Interviewer: The target is a methyl-accepting chemotaxis protein from Pseudomonas cichorii, possibly just one domain of it: MLELRANQLEKIEERLGRDQHWHTLNFMLMARQGIDQLTELAGNKRLTPDQVQALHHSLLATWNDAENHFKSLPRLTSAEGGKPVWTGIREPAKAWIDTLATLQQHWTAQAAPSQLSSDFEAMGQGYDRVWMRYNLAVRNQY

The starting design is a 65-residue minibinder: MKKAAEEIQKKKNQQVALILARKDVYPKTDSDPEAAKEFERLLKRYIKIANEIMDIKDAVKAAAQ

Predicted complex (target, then binder):
Amino acid sequence: MLELRANQLEKIEERLGRDQHWHTLNFMLMARQGIDQLTELAGNKRLTPDQVQALHHSLLATWNDAENHFKSLPRLTSAEGGKPVWTGIREPAKAWIDTLATLQQHWTAQAAPSQLSSDFEAMGQGYDRVWMRYNLAVRNQY
Amino acid sequence: MKKAAEEIQKKKNQQVALILARKDVYPKTDSDPEAAKEFERLLKRYIKIANEIMDIKDAVKAAAQ
Repeated sequence: MLELRANQLEKIEERLGRDQHWHTLNFMLMARQGIDQLTELAGNKRLTPDQVQALHHSLLATWNDAENHFKSLPRLTSAEGGKPVWTGIREPAKAWIDTLATLQQHWTAQAAPSQLSSDFEAMGQGYDRVWMRYNLAVRNQY
Repeated sequence: MKKAAEEIQKKKNQQVALILARKDVYPKTDSDPEAAKEFERLLKRYIKIANEIMDIKDAVKAAAQ
């Protein structure tokens, strides 16, 4: 009985470990693909505020999916040692997503080119911060 | 400085490929022990590259101080 429960708990914890990677991997992939798209469109002078807004909404939806998933995880994982990788990136990821909204809002309001250049720089820095935090979270977890 | 940035970019590109590979393997990991092993191998490879990037950044920071 105890041995069977220990085996069931081990399988659940293993599954939860792989599950923490799925939602976080989805977010990181969406983030990389989105930045590549924006960079290409900006370089070709084809980027529009609507395209920035579309990426912002996609990333926020993906962020919300991950946040809701990890809030619903059962308490079968180890306390501190079993915390999802998402915990390490959720705040910087939200901050980065907010830079997209700021860029879109300033652009739509016809802000000066220097303001828009600063907004693009903040967006790039925010993405780099998310990527660095993901690397640290994964390294520290495993 | 220019060489370090190029090396970091190459390693970041390898990490994207590993993210894609882990996403492709993940659905199979519940039913296929070889897929679970592959997922873990890809994750360990990712972590090794993450450590290499951090080492390069640390070396550049130390040289600038």

Where is the site?

Designer: On a mostly helical surface spanning two stretches of the target, R15 to Q33 and W131 to Y142. Every structure and change in binding described here is predicted, not measured.

Interviewer: The first step is N51Q, in the binder's second helix. Does it sacrifice predicted binding strength?

Designer: The starting design has no reliable pose, so N51's contacts are unknown. Yes, predicted strength is sacrificed. The longer amide leaves the pose unsettled, and the start remains the parent, the best design so far, on which each step builds.

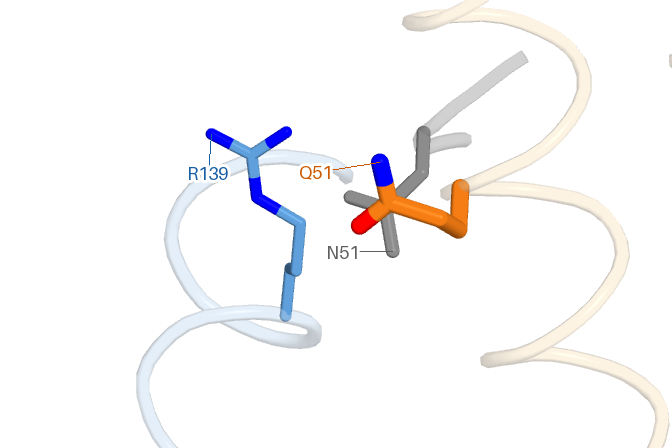
N51Q near target R139, with the old side chain gray, the new one orange and target residues blue. Each close-up shows one of several predicted models, with close polar atoms joined by dashes; some don't hold up in repeat predictions, and the text doesn't count them.

Interviewer: After N51S, at the same position, does modelled binding go down?

Designer: Yes, it goes down in the prediction. The smaller serine gives no dependable pose either, so contacts cannot explain the loss.

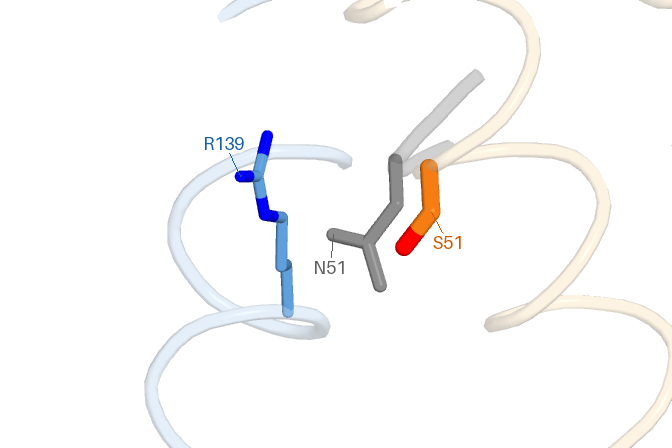
N51S near target R139.

Interviewer: Can I53K, which puts a charge in the second helix, be regarded as beneficial?

Designer: No, it is predicted to be detrimental. Neither residue can be placed reliably against the target, so the cause is unclear.

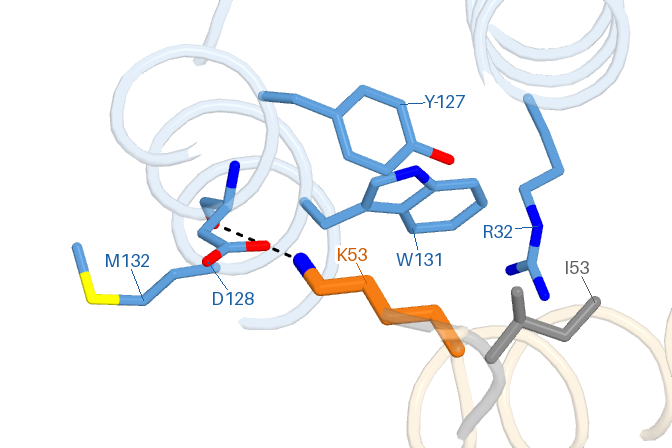
I53K, with the old binder laid onto the new pose, near target D128, W131 and M132.

Interviewer: True or false: K12Q/I19L, in the first helix, would cost some predicted binding.

Designer: False; it gains predicted binding and becomes the parent. A credible pose appears, with binder L19 against target L25, L29, W131 and Y134, while Q12 only grazes target R32. Leucine fitting this hydrophobic patch is a plausible reason, though the edits are not separated.

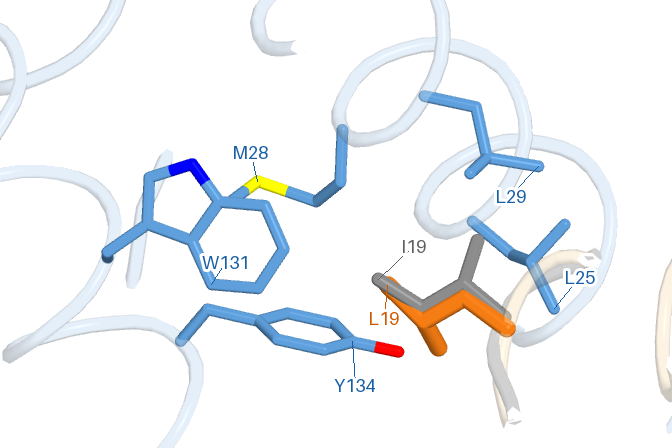
I19L among target L25, L29, W131 and Y134.

Interviewer: Does L19V, shortening the leucine on that patch, make a better or a worse binder?

Designer: A worse one, by prediction, and the pose becomes uncertain. Valine branches close to the backbone and probably cannot reach as far into the patch. Leucine stays.

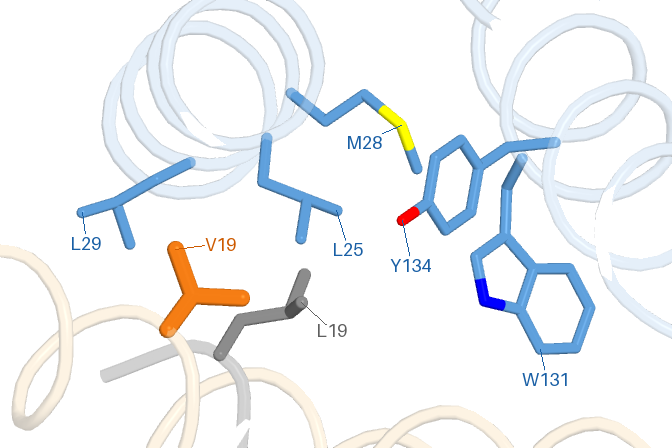
L19V among target L25, L29, W131 and Y134.

Interviewer: Binder Y26, in the first helix, meets target R18, D19 and W22, hydrogen-bonding to D19. I47, in the second, meets target V138, R139 and Y142. Does Y26L/I47V sacrifice modelled strength?

Designer: Yes, modelled strength is sacrificed, along with a clear pose. Leucine cannot make that hydrogen bond and valine offers less surface, so either edit could be responsible.

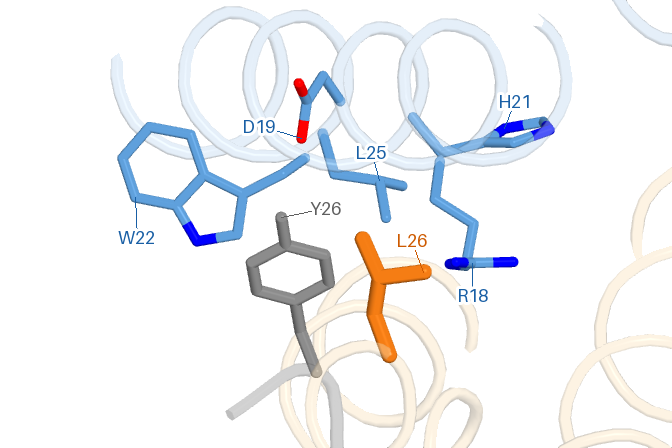
Y26L beside target R18, D19 and W22.

Interviewer: Binder Q15 hydrogen-bonds to target N135 from the first helix, and L43 rests on target V138 and Y142 from the second. After Q15R/L43F, does computed binding go down?

Designer: Yes, computed binding falls sharply, and no trustworthy pose remains. Both replacements are larger and may crowd the interface.

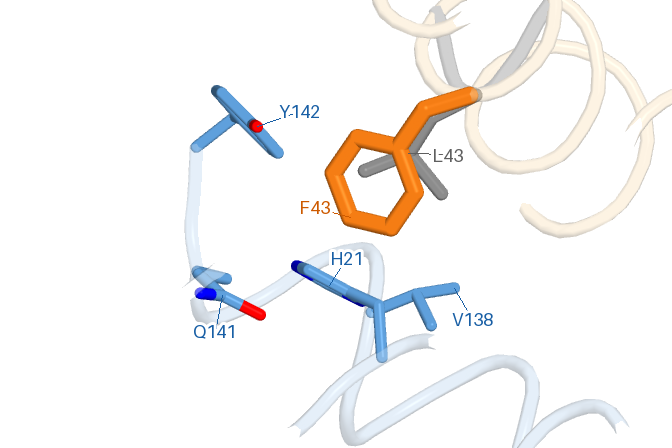
L43F, laid onto the parent's pose, near target H21, V138 and Y142.

Interviewer: Besides Y26, binder F39 also touches target R18, reaching it and H21 from the second helix. Is Y26R/F39I beneficial?

Designer: No, it is predicted to be highly detrimental, and the binder's placement becomes doubtful. Two aromatic rings are gone, and the new arginine may be repelled by target R18, even with D19 nearby.

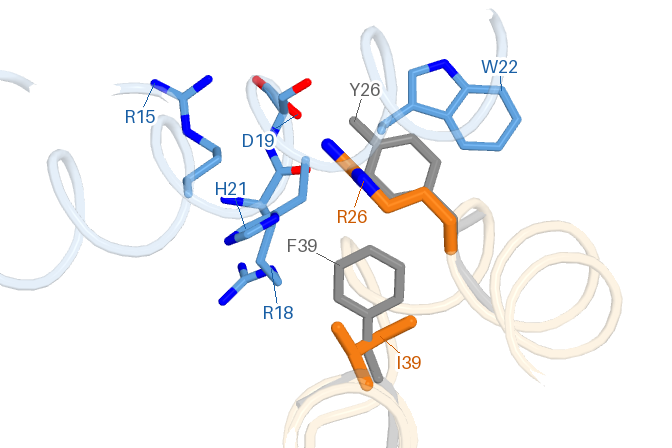
Y26R/F39I, laid onto the parent's pose, near target R18, D19, H21 and W22.

Interviewer: Binder L19 occupies the hydrophobic patch, and E40, in the second helix, hydrogen-bonds to target Y142. True or false: L19Y/E40K would cost predicted binding.

Designer: True, much predicted binding is lost, with no settled pose. Tyrosine may be too bulky and polar for the patch, though the charge reversal at 40 complicates that reading.

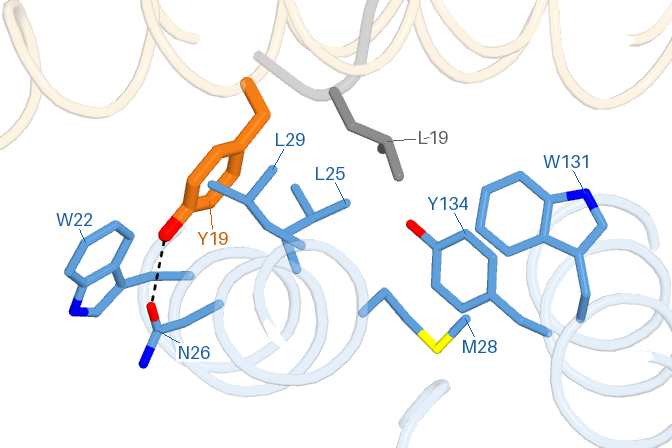
L19Y among target L25, L29, W131 and Y134.

Interviewer: Binder V16, a turn away from L19, touches target R32 and W131. Does V16I/L19I make a better or a worse binder?

Designer: A far worse one in the prediction, and the pose is unresolved. Isoleucine is the same size as leucine, so shape may matter at 19, although added bulk at 16 could also hurt.

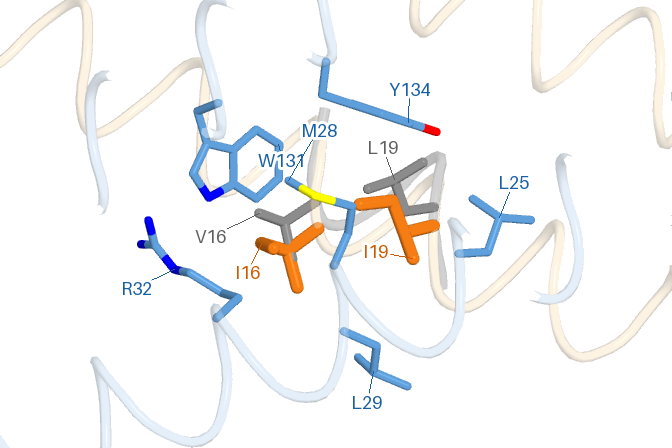
V16I/L19I near target L29, R32, W131 and Y134.

Interviewer: Binder T29, late in the first helix, touches target R18. Does L19F/T29D, which also puts a ring at the patch, sacrifice predicted strength?

Designer: Yes, predicted strength drops, without a dependable pose. Aspartate could in principle pair with arginine, but nothing here shows that. Phenylalanine may fit poorly where leucine sits.

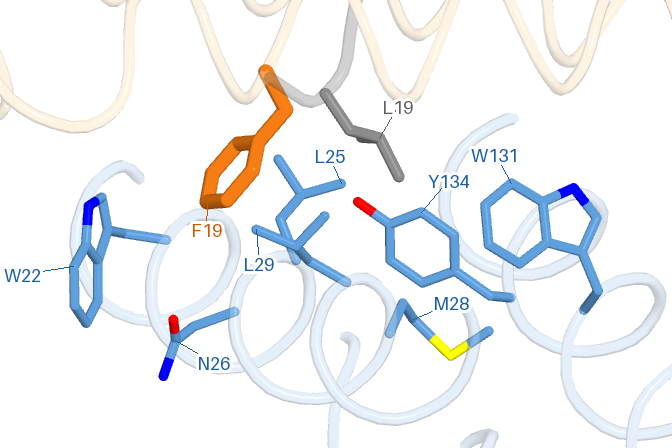
L19F among target L25, L29, W131 and Y134.

Interviewer: L19K/E40T changes both the leucine on the patch and the glutamate bonded to target Y142. Does modelled binding go down?

Designer: Yes, modelled binding goes down steeply, leaving the pose in doubt. Burying lysine's charge among hydrophobic residues is probably costly, though E40T may contribute. The parent still carries only K12Q/I19L.

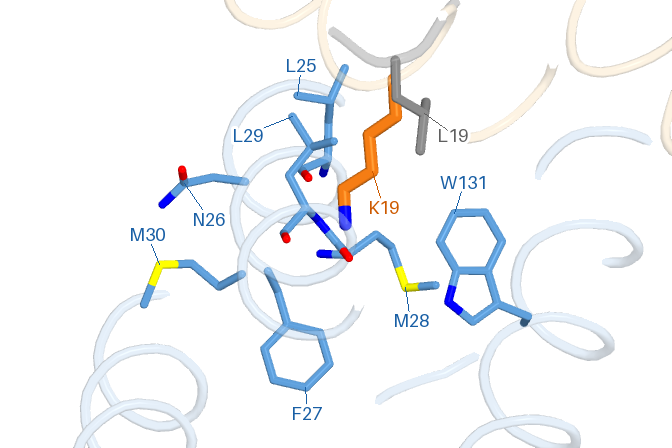
L19K, laid onto the parent's pose, near target L25, M28, L29 and W131.

Interviewer: Binder Y46, in the second helix, lies against target Y134, N135 and V138 and hydrogen-bonds to N135. Can Y46F be regarded as beneficial?

Designer: Yes, it is predicted to be greatly beneficial and joins the parent. The ring keeps target Y134 and V138. Elsewhere, binder Q12 gains contact with target W131, and binder M54 with target L136 and R139. Only a hydroxyl is removed, so it may have cost more to bury than its hydrogen bond repaid, or kept the helices from settling closer.

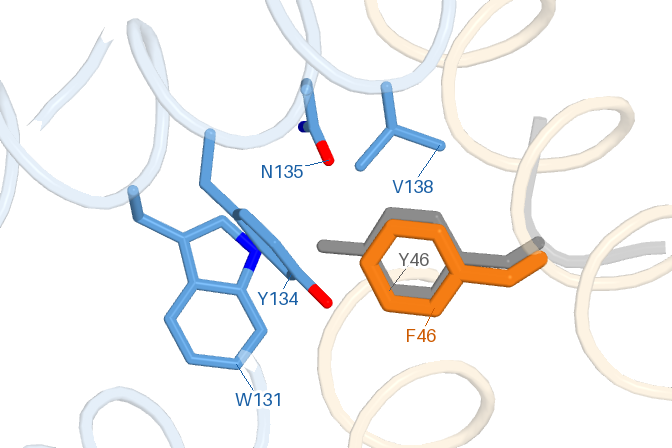
Y46F near target W131, Y134, N135 and V138.

Interviewer: Binder T29 and the second helix's A36 both touch target R18. True or false: T29I/A36E would cost computed binding.

Designer: True, computed binding is lost, although I29 still touches R18 and E36 forms a salt bridge with it. Binder L19 gains contact with target L25, but F39 loses target H21 and L25, and M54 loses target R139. The salt bridge perhaps cannot repay that disturbed packing.

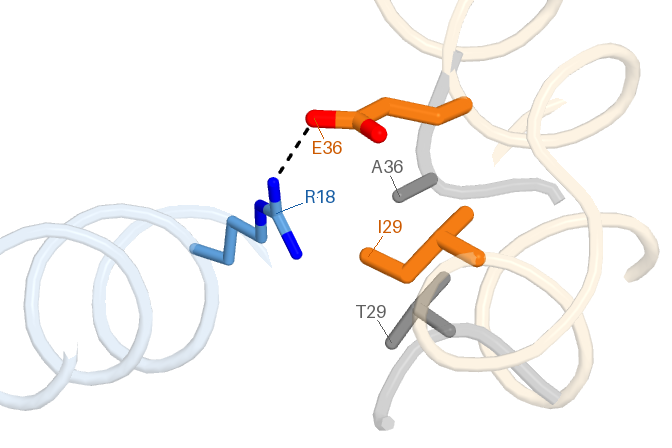
T29I/A36E beside target R18.

Interviewer: In the binder's first helix, N13 hydrogen-bonds to target R32, and K23 lies along target W22 and L29. Does N13E/K23T make a better or a worse binder?

Designer: A much worse one, by prediction, with no reliable pose. Threonine probably cannot replace the packing of lysine's long carbon chain, but the effect of N13E is not separable.

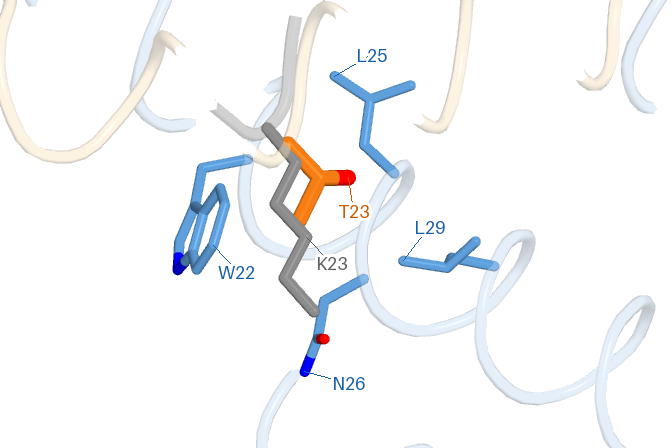
K23T near target W22, L25 and L29.

Interviewer: Binder L20, also in the first helix, touches target L29, while binder T29 meets target R18. Does L20F/T29L sacrifice predicted strength?

Designer: Yes, a great deal of predicted strength, and the pose is uncertain. The ring may be too large at 20, or position 29 may need its small polar side chain.

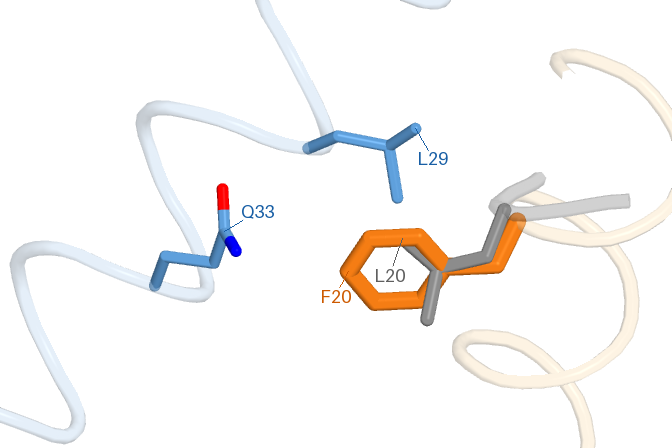
L20F near target L29 and Q33.

Interviewer: Binder E40 touches and hydrogen-bonds to target Y142. Farther along the second helix, M54 meets target N135, L136 and R139. After E40K/M54Q, does modelled binding go down?

Designer: No, modelled binding goes up instead, and both edits enter the parent. K40 only brushes Y142, and Q54 keeps just R139. However, binder A50 now rests on target R139 and binder N51 hydrogen-bonds to it. A better fit around that arginine may explain the gain, though neither edit can take the credit alone.

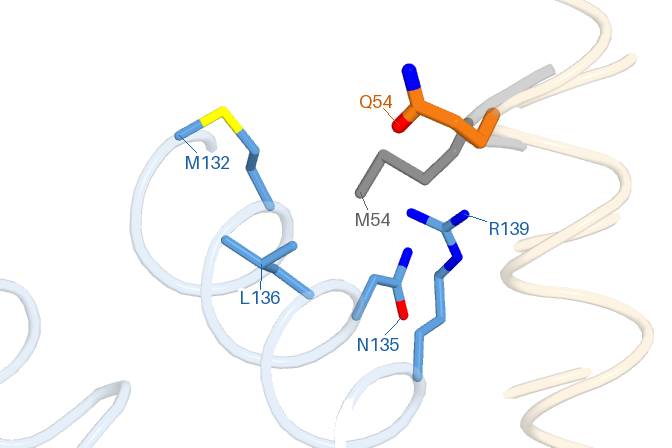
M54Q near target N135, L136 and R139.

Interviewer: Is K23W beneficial, replacing the lysine that lies along target W22 and L29?

Designer: No, it is predicted to be strongly detrimental, and no convincing pose emerges. Together with the threonine variant, this suggests that the position suits a long, slender, flexible side chain.

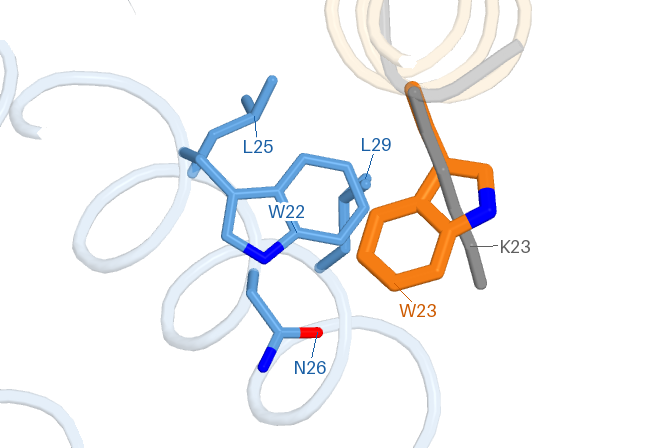
K23W near target W22, L25 and L29.

Interviewer: Binder L20 touches target L29, and R22, in the same binder helix, touches target L25. True or false: L20Y/R22M would cost predicted binding.

Designer: True, and the predicted loss is large, so the parent stands. Y20 keeps L29 and adds a hydrogen bond to target Q33, while M22 keeps L25. Binder Y26 gains packing against target R18 and binder N51 against target R139, while binder A36 loses R18. These contacts do not explain so large a drop.

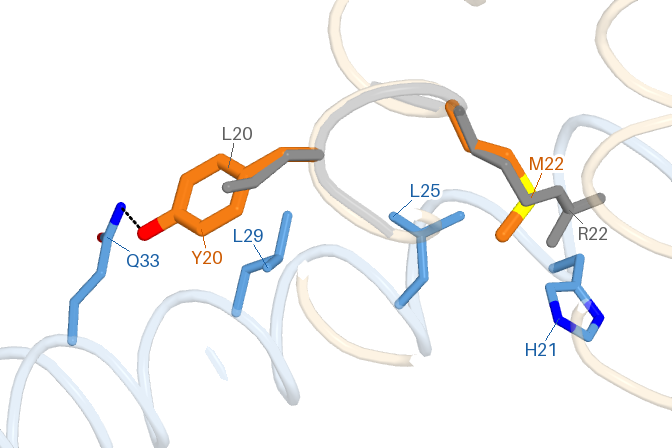
L20Y/R22M near target H21, L25, L29 and Q33.

Interviewer: Which design is best overall?

Designer: The one carrying K12Q/I19L/E40K/Y46F/M54Q. It has a confidently modelled interface and is predicted to bind far better than the start: MKKAAEEIQKKQNQQVALLLARKDVYPKTDSDPEAAKEFKRLLKRFIKIANEIQDIKDAVKAAAQ

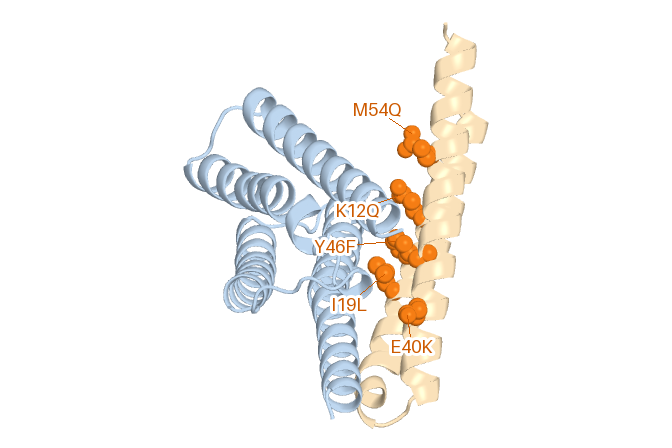
The final complex, with the target pale blue, the binder pale orange and side chains that differ from the start as orange spheres.

Interviewer: What does this target want from a binder?

Designer: The predictions favor a closely fitted hydrophobic center: leucine at binder position 19 against target L29 and Y134, and phenylalanine at 46 against target W131, Y134 and V138. Binder V16, L20, F39, L43 and I47 extend that packing, as do the long chains of R22 and K23.

Around it, the favored design supplies polar partners. Binder N13, Q15, Y26 and N51 hydrogen-bond to target R32, N135, D19 and R139, respectively. Target R18 takes a hydrogen bond from binder T29 and a salt bridge from binder D30.

The predictions disfavor valine at 19, a hydroxyl on the ring at 46 and tryptophan at 23. Paired edits also argue, less directly, against isoleucine, rings or lysine at 19, rings at 20, and replacing Y26. An added hydrogen bond or salt bridge does not by itself bring better predicted binding.